Interviewer: The target is a DUF2493 domain-containing protein.

Target sequence: MTGPYRVLVTGSRDWPASNVVWAALNNARDEALITGRSLVVVHGVCPTGADAQARDWCLTANGFVNGVTEEHHPANWRINGRRAGFIRNAHMVYLGADLCLAFIRNGSRGASHTAGLAEQAGIPVRRWTT

Starting minibinder sequence: SEEEKILRKIMKKMKKAAKKGDKEKVEDLLADYLSATVDLDYIIRELKELLKELKASGNPKQEEIIKILEKALEQVKEINRQLKKKRKKKNQ

Predicted structure:
């Protein structure tokens, strides 16, 4: 494996348990360190839920330890309308990741679908559900 | 299967909304439809059939719906091509 260790975060906009997201990201950072790679957290920049919690984690981590960066993929609602989420999520999977962390509340369609696309692409997926 | 049942239900509702020219409902149902399965080949086939049906009707209420569906179809086709290339490259 060459380049940064890429972790794709997907999750429900109403995911409640930030401690679960943070624990998963701590583990992913440890995995990156074991391989001598910097960590890139890839997410959709949703203002709530797992994306927001992952962003908060990244900000906190960078305050203590360098080597964590974010890769942002906001949905273009103006151009793509209600399909923007689907297009953005598929694009993130296409760009590839070493690991996908999926935080799914009440069977959230978007997060479940992104995790499914990641699996099809051969990306290891770890799921949390509530 | 349960997935097939969900897909059929969404498509039935989307056809109904499309025939009425309800652009907003078509957009909502289309977003749901695209996220209901990872089988993008299936999605592409079904959207092509819906477009064929709408174009044959000649109903001017459906003109903007057809444009929405055509754009969506092209977007899904491109995504499908990209993801298929990714899978082939990984397997080689």

Designer: Every structure here is computed, and every verdict on binding rests on a prediction of the interface, not on measurement.

Interviewer: The binder's Val38, in a loop, rests against the target's Gly116, Leu117 and Gln120, with a hydrogen bond to Gln120 involving backbone. What does Val38His do?

Designer: It ranks far worse than the starting design, our template, and has no reliable bound structure. Histidine is probably too bulky or polar for a spot so close to the target's helix.

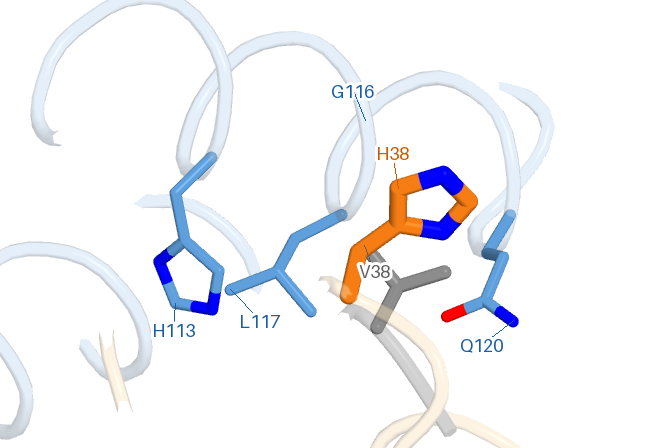
Val38His beside the target's Gly116, Leu117 and Gln120, with the old side chain gray, the new one orange and target residues blue. Only one of the repeated predictions is pictured each time, with dashes for its possible hydrogen bonds; only those that persist from model to model count as bonds in the text.

Interviewer: Ile79, in the binder's fourth helix, touches the target's Phe86, Ile87 and Ala90. How does Ile79Pro fare?

Designer: Far worse, with no dependable placement on the target. Proline likely disrupts the helix while removing a well-packed hydrophobic side chain.

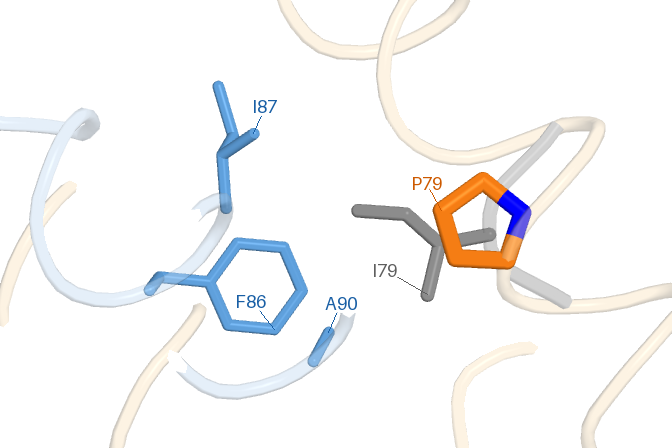
Ile79Pro, laid onto the template's pose, with the target's Phe86, Ile87 and Ala90.

Interviewer: What about Val38Asn, at the loop position against the target's Gly116, Leu117 and Gln120?

Designer: This mutant ranks far worse, and its binding mode is uncertain. Asparagine is near valine in size, so polarity may be the problem it shares with histidine.

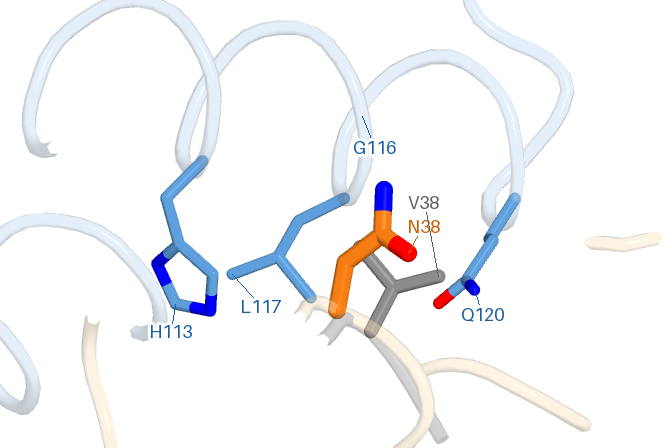
Val38Asn near the target's Gly116, Leu117 and Gln120.

Interviewer: Gln75, in the binder's fourth helix, hydrogen-bonds to the target's Asn80 and Arg83 and touches Ile87. And Gln75Glu?

Designer: It ranks better and becomes the template. Glutamate keeps the Ile87 contact and trades the hydrogen bonds for a salt bridge with the target's Arg83. It plausibly helps by adding a complementary charge in almost the same shape.

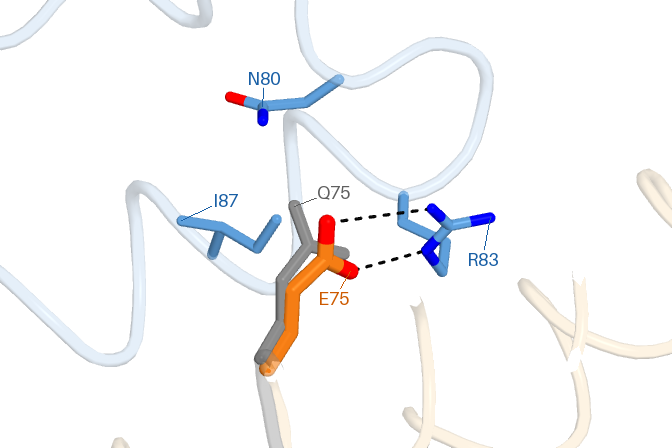
Gln75Glu with the target's Asn80, Arg83 and Ile87.

Interviewer: Here the binder's Val38 still lies against the target's Gly116, Leu117 and Gln120. What does Val38His do on this template?

Designer: Again it ranks far worse, without a credible complex. The added salt bridge apparently cannot offset a poor fit at the loop.

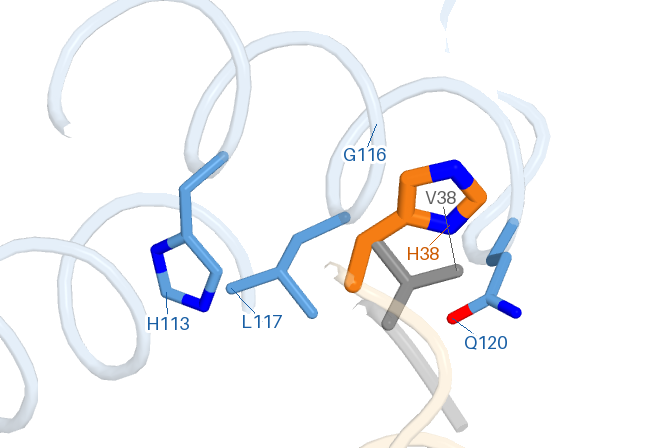
Val38His on the Glu75 template, near the target's Gly116, Leu117 and Gln120.

Interviewer: Leu34, in the binder's second helix, leans on the target's Arg83 and Phe86 and has a backbone hydrogen bond with His113. How about Leu34Ser?

Designer: The ranking is far worse, and no trustworthy arrangement emerges. Small, polar serine presumably cannot cover the Phe86 ring as leucine does.

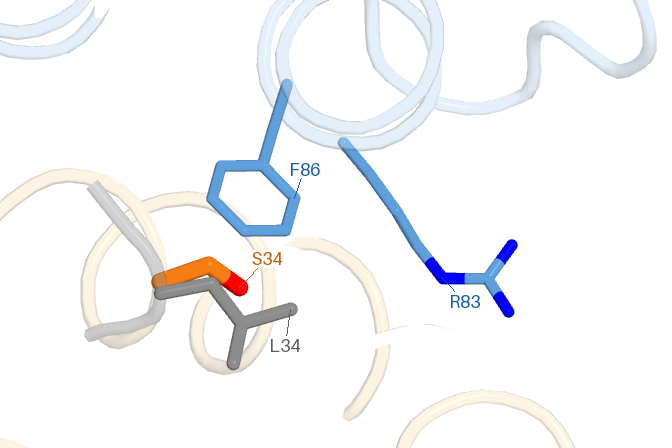
Leu34Ser with the target's Arg83 and Phe86.

Interviewer: In that same binder helix, Glu27 touches the target's Arg82 and forms a salt bridge with Arg83. What happens with Glu27Gln?

Designer: It ranks worse. Glutamine still touches Arg82, but the salt bridge is gone. This mirrors binder position 75, suggesting that these arginines favor acidic neighbors.

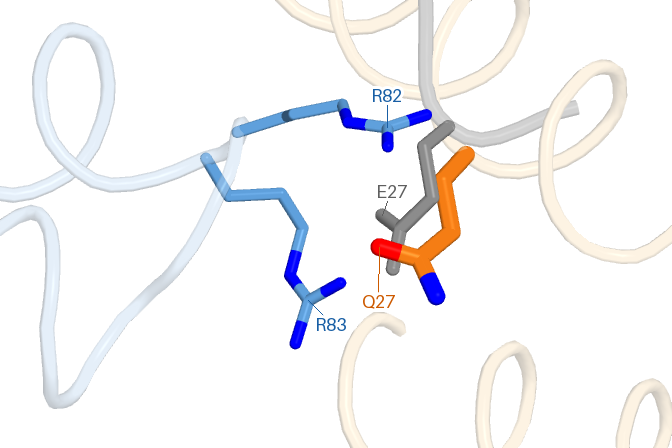
Glu27Gln beside the target's Arg82 and Arg83.

Interviewer: Take Asp32Ala/Glu75Asn/Lys90Glu. The binder's Asp32 and Glu75 form salt bridges with the target's Arg109 and Arg83 respectively, Glu75 also touches Ile87, and Lys90 hydrogen-bonds to the target's Gly122 backbone.

Designer: Together they rank far worse, leaving the placement unresolved. Removing the acids that face those arginines could explain it, as could losing lysine's hydrogen bond donor. No single mutation can be blamed.

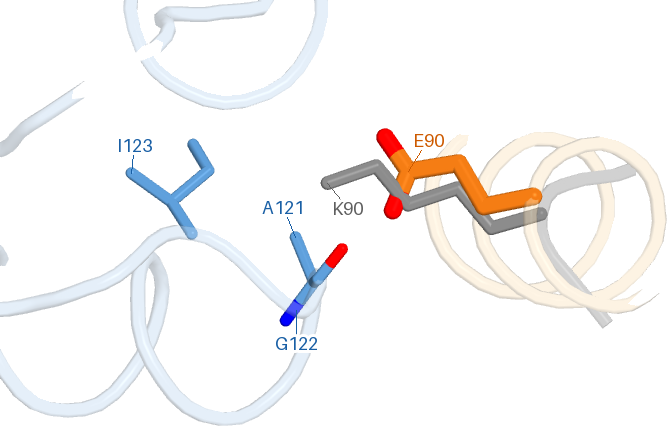
Lys90Glu near the target's Ala121, Gly122 and Ile123.

Interviewer: Val76, in the binder's fourth helix, contacts the target's Phe86. What comes of Val76Ile?

Designer: A worse ranking. Despite being larger, isoleucine only grazes Phe86. Its extra carbon may not fit in a way that preserves the packing.

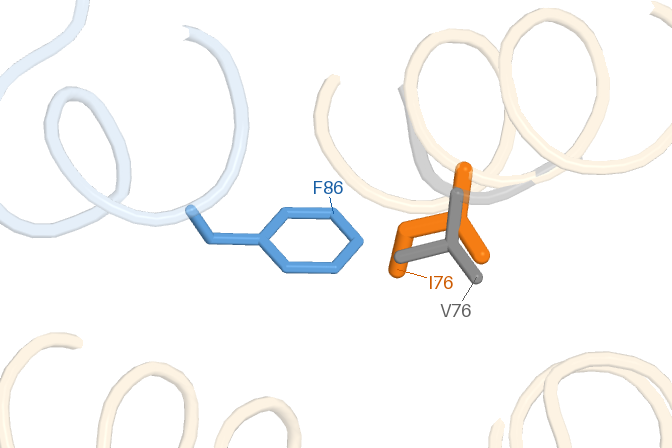
Val76Ile next to the target's Phe86.

Interviewer: Now Thr37His/Gln82Tyr/Lys90Val. The binder's loop residue Thr37 has a backbone hydrogen bond with the target's His113, Gln82 touches the target's Tyr94, and Lys90 bonds to the Gly122 backbone.

Designer: That mutant ranks far worse. His37 and Tyr82 keep their predecessors' contacts, while Val90 loses the hydrogen bond and just brushes the target's Ala121. That loss may matter, but it isn't isolated.

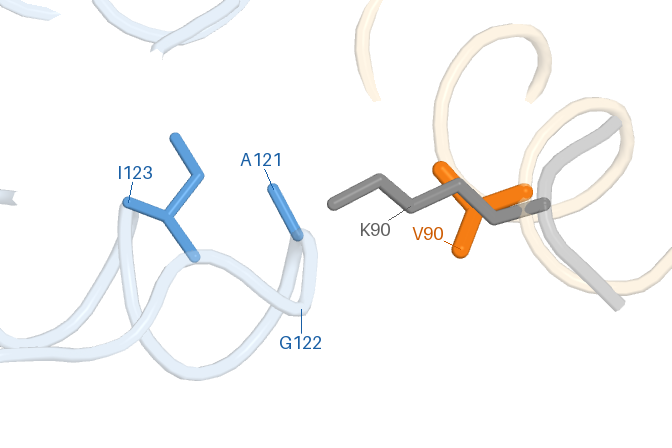
Lys90Val near the target's Ala121, Gly122 and Ile123.

Interviewer: Leu83, in the binder's fourth helix, sits against the target's Val93 and Tyr94. Where does Leu83Val land?

Designer: It ranks far worse than the template. Valine leaves both partners and touches the target's Gln120 instead. The binder's Glu27, Leu40 and Ile79 also lose contact with the target's Arg82, Phe86 and Ile87 respectively. The shorter side chain seems to underfill its site and let the binder shift.

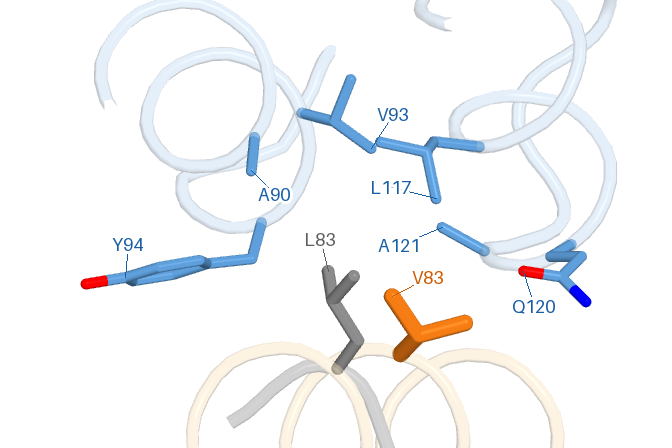
Leu83Val among the target's Val93, Tyr94 and Gln120.

Interviewer: Consider Glu27Asp/Leu34Pro/Ile79Leu. The binder's Glu27 meets the target's Arg82 and Arg83, Leu34 meets Arg83, Phe86 and His113, and Ile79 meets Phe86, Ile87 and Ala90.

Designer: The combination ranks far worse, with no convincing bound structure. Proline in a helix, at a position already sensitive to serine, is the likeliest cause. The two milder mutations can't be judged separately.

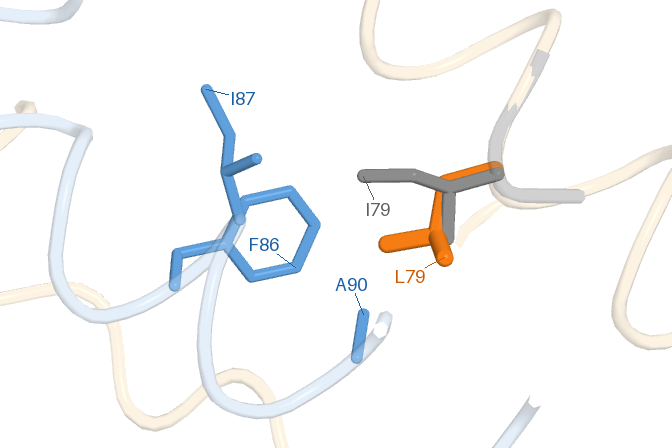
Ile79Leu, laid onto the template's pose, with the target's Phe86, Ile87 and Ala90.

Interviewer: Ser35, in the binder's second helix, touches the target's Arg109 in this template. What does Ser35Glu give?

Designer: A better ranking, so it is carried forward. Glutamate touches the target's Phe86 and His113 as well as Arg109. Its longer reach probably helps, and its charge may suit the arginine, though no salt bridge is predicted.

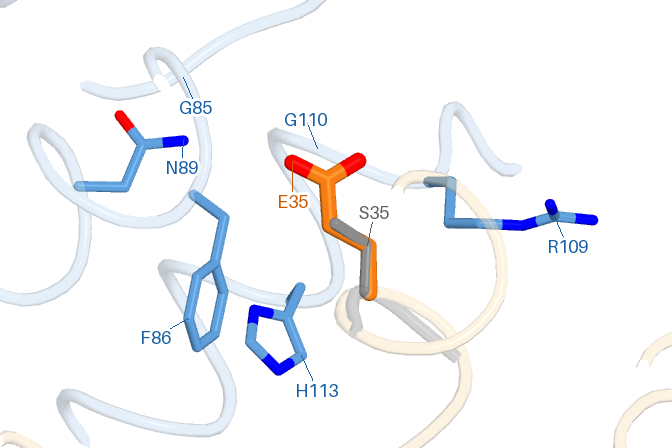
Ser35Glu with the target's Phe86, Arg109 and His113.

Interviewer: Ile68Asp/Leu83Phe/Lys86Ile all lie in the binder's fourth helix. Ile68 skims the target's Arg83, Leu83 touches Val93 and Tyr94, and Lys86 lies against Tyr94 and hydrogen-bonds to its backbone. The result?

Designer: It ranks better, and all three join the template. Phe83 keeps leucine's partners and also reaches the target's Leu117 and Ala121. Ile86 stays against Tyr94 without the hydrogen bond, and Asp68 still only skims Arg83. Elsewhere, the binder's Ile79 gains contact with Tyr94, while its Leu30 leaves Arg83. Fuller hydrophobic packing would fit the valine result, but the credit belongs to the set.

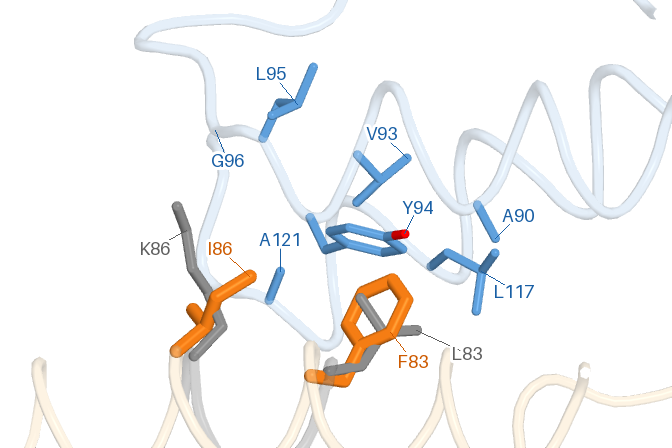
Leu83Phe/Lys86Ile with the target's Val93, Tyr94, Leu117 and Ala121.

Interviewer: Asp32, in the binder's second helix, makes a salt bridge with the target's Arg109. How does Asp32Glu compare?

Designer: It ranks about level, so the template stays. Glutamate touches Arg109 without the bridge. Meanwhile the binder's Glu24 gains a backbone hydrogen bond and Glu27 a salt bridge, both with the target's Arg82, and Glu35 gains contact with Phe86. These shifts may cancel out.

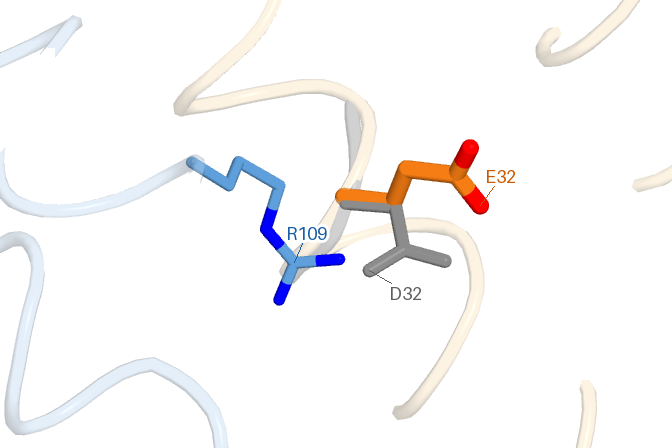
Asp32Glu beside the target's Arg109.

Interviewer: The binder's Glu75 pairs with the target's Arg83 and touches Ile87. What about Glu75Met?

Designer: This one ranks worse. Methionine touches the target's Phe86 and Ile87 but cannot form the salt bridge. The binder's Val76 loses contact with Phe86 and Ile79 with Tyr94, though Ile86 reaches Ala121 and Lys71 no longer sits near the like-charged Arg83. As with glutamine, the missing negative charge is the likely cost.

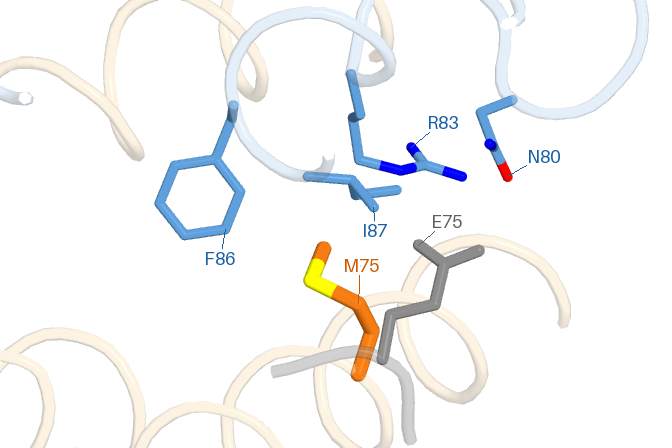
Glu75Met with the target's Arg83, Phe86 and Ile87.

Interviewer: Which design is best overall?

Designer: The one carrying Ser35Glu/Ile68Asp/Glu75/Phe83/Ile86, that is, the starting binder with Gln75Glu, Ser35Glu and the triple mutation Ile68Asp/Leu83Phe/Lys86Ile. It ranks far better than the start, with a confidently predicted interface.

Final sequence: SEEEKILRKIMKKMKKAAKKGDKEKVEDLLADYLEATVDLDYIIRELKELLKELKASGNPKQEEIIKDLEKALEEVKEINRQFKKIRKKKNQ

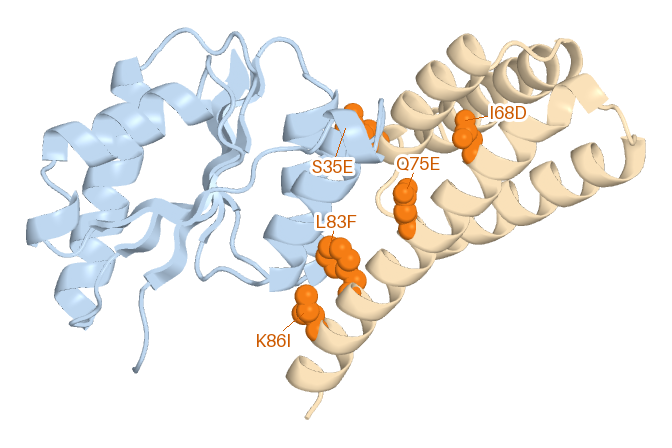
The whole final complex, with the target pale blue, the binder pale orange and side chains that differ from the start as orange spheres.

Interviewer: So what does this target want from a binder?

Designer: The predictions favor fitted hydrophobic side chains flanked by acids. The binder's Leu34, Val76 and Ile79 gather around the target's Phe86, and the compact, nonpolar Val38 sits against the target's Gly116 and Leu117. Binder position 83 suits a large hydrophobic residue facing the target's Val93 and Tyr94, with phenylalanine present in the best design.

For the target's basic patches, they favor glutamate at binder positions 27 and 75, near Arg82 and Arg83, and at 35, near Arg109. Either acid serves at binder position 32. Lys90 may be worth keeping, though it only changes alongside other mutations.

They disfavor polar replacements at binder positions 34 and 38, proline in the contacting helices, shrinking position 83 to valine, enlarging Val76 to isoleucine, and neutralizing Glu27 or Glu75.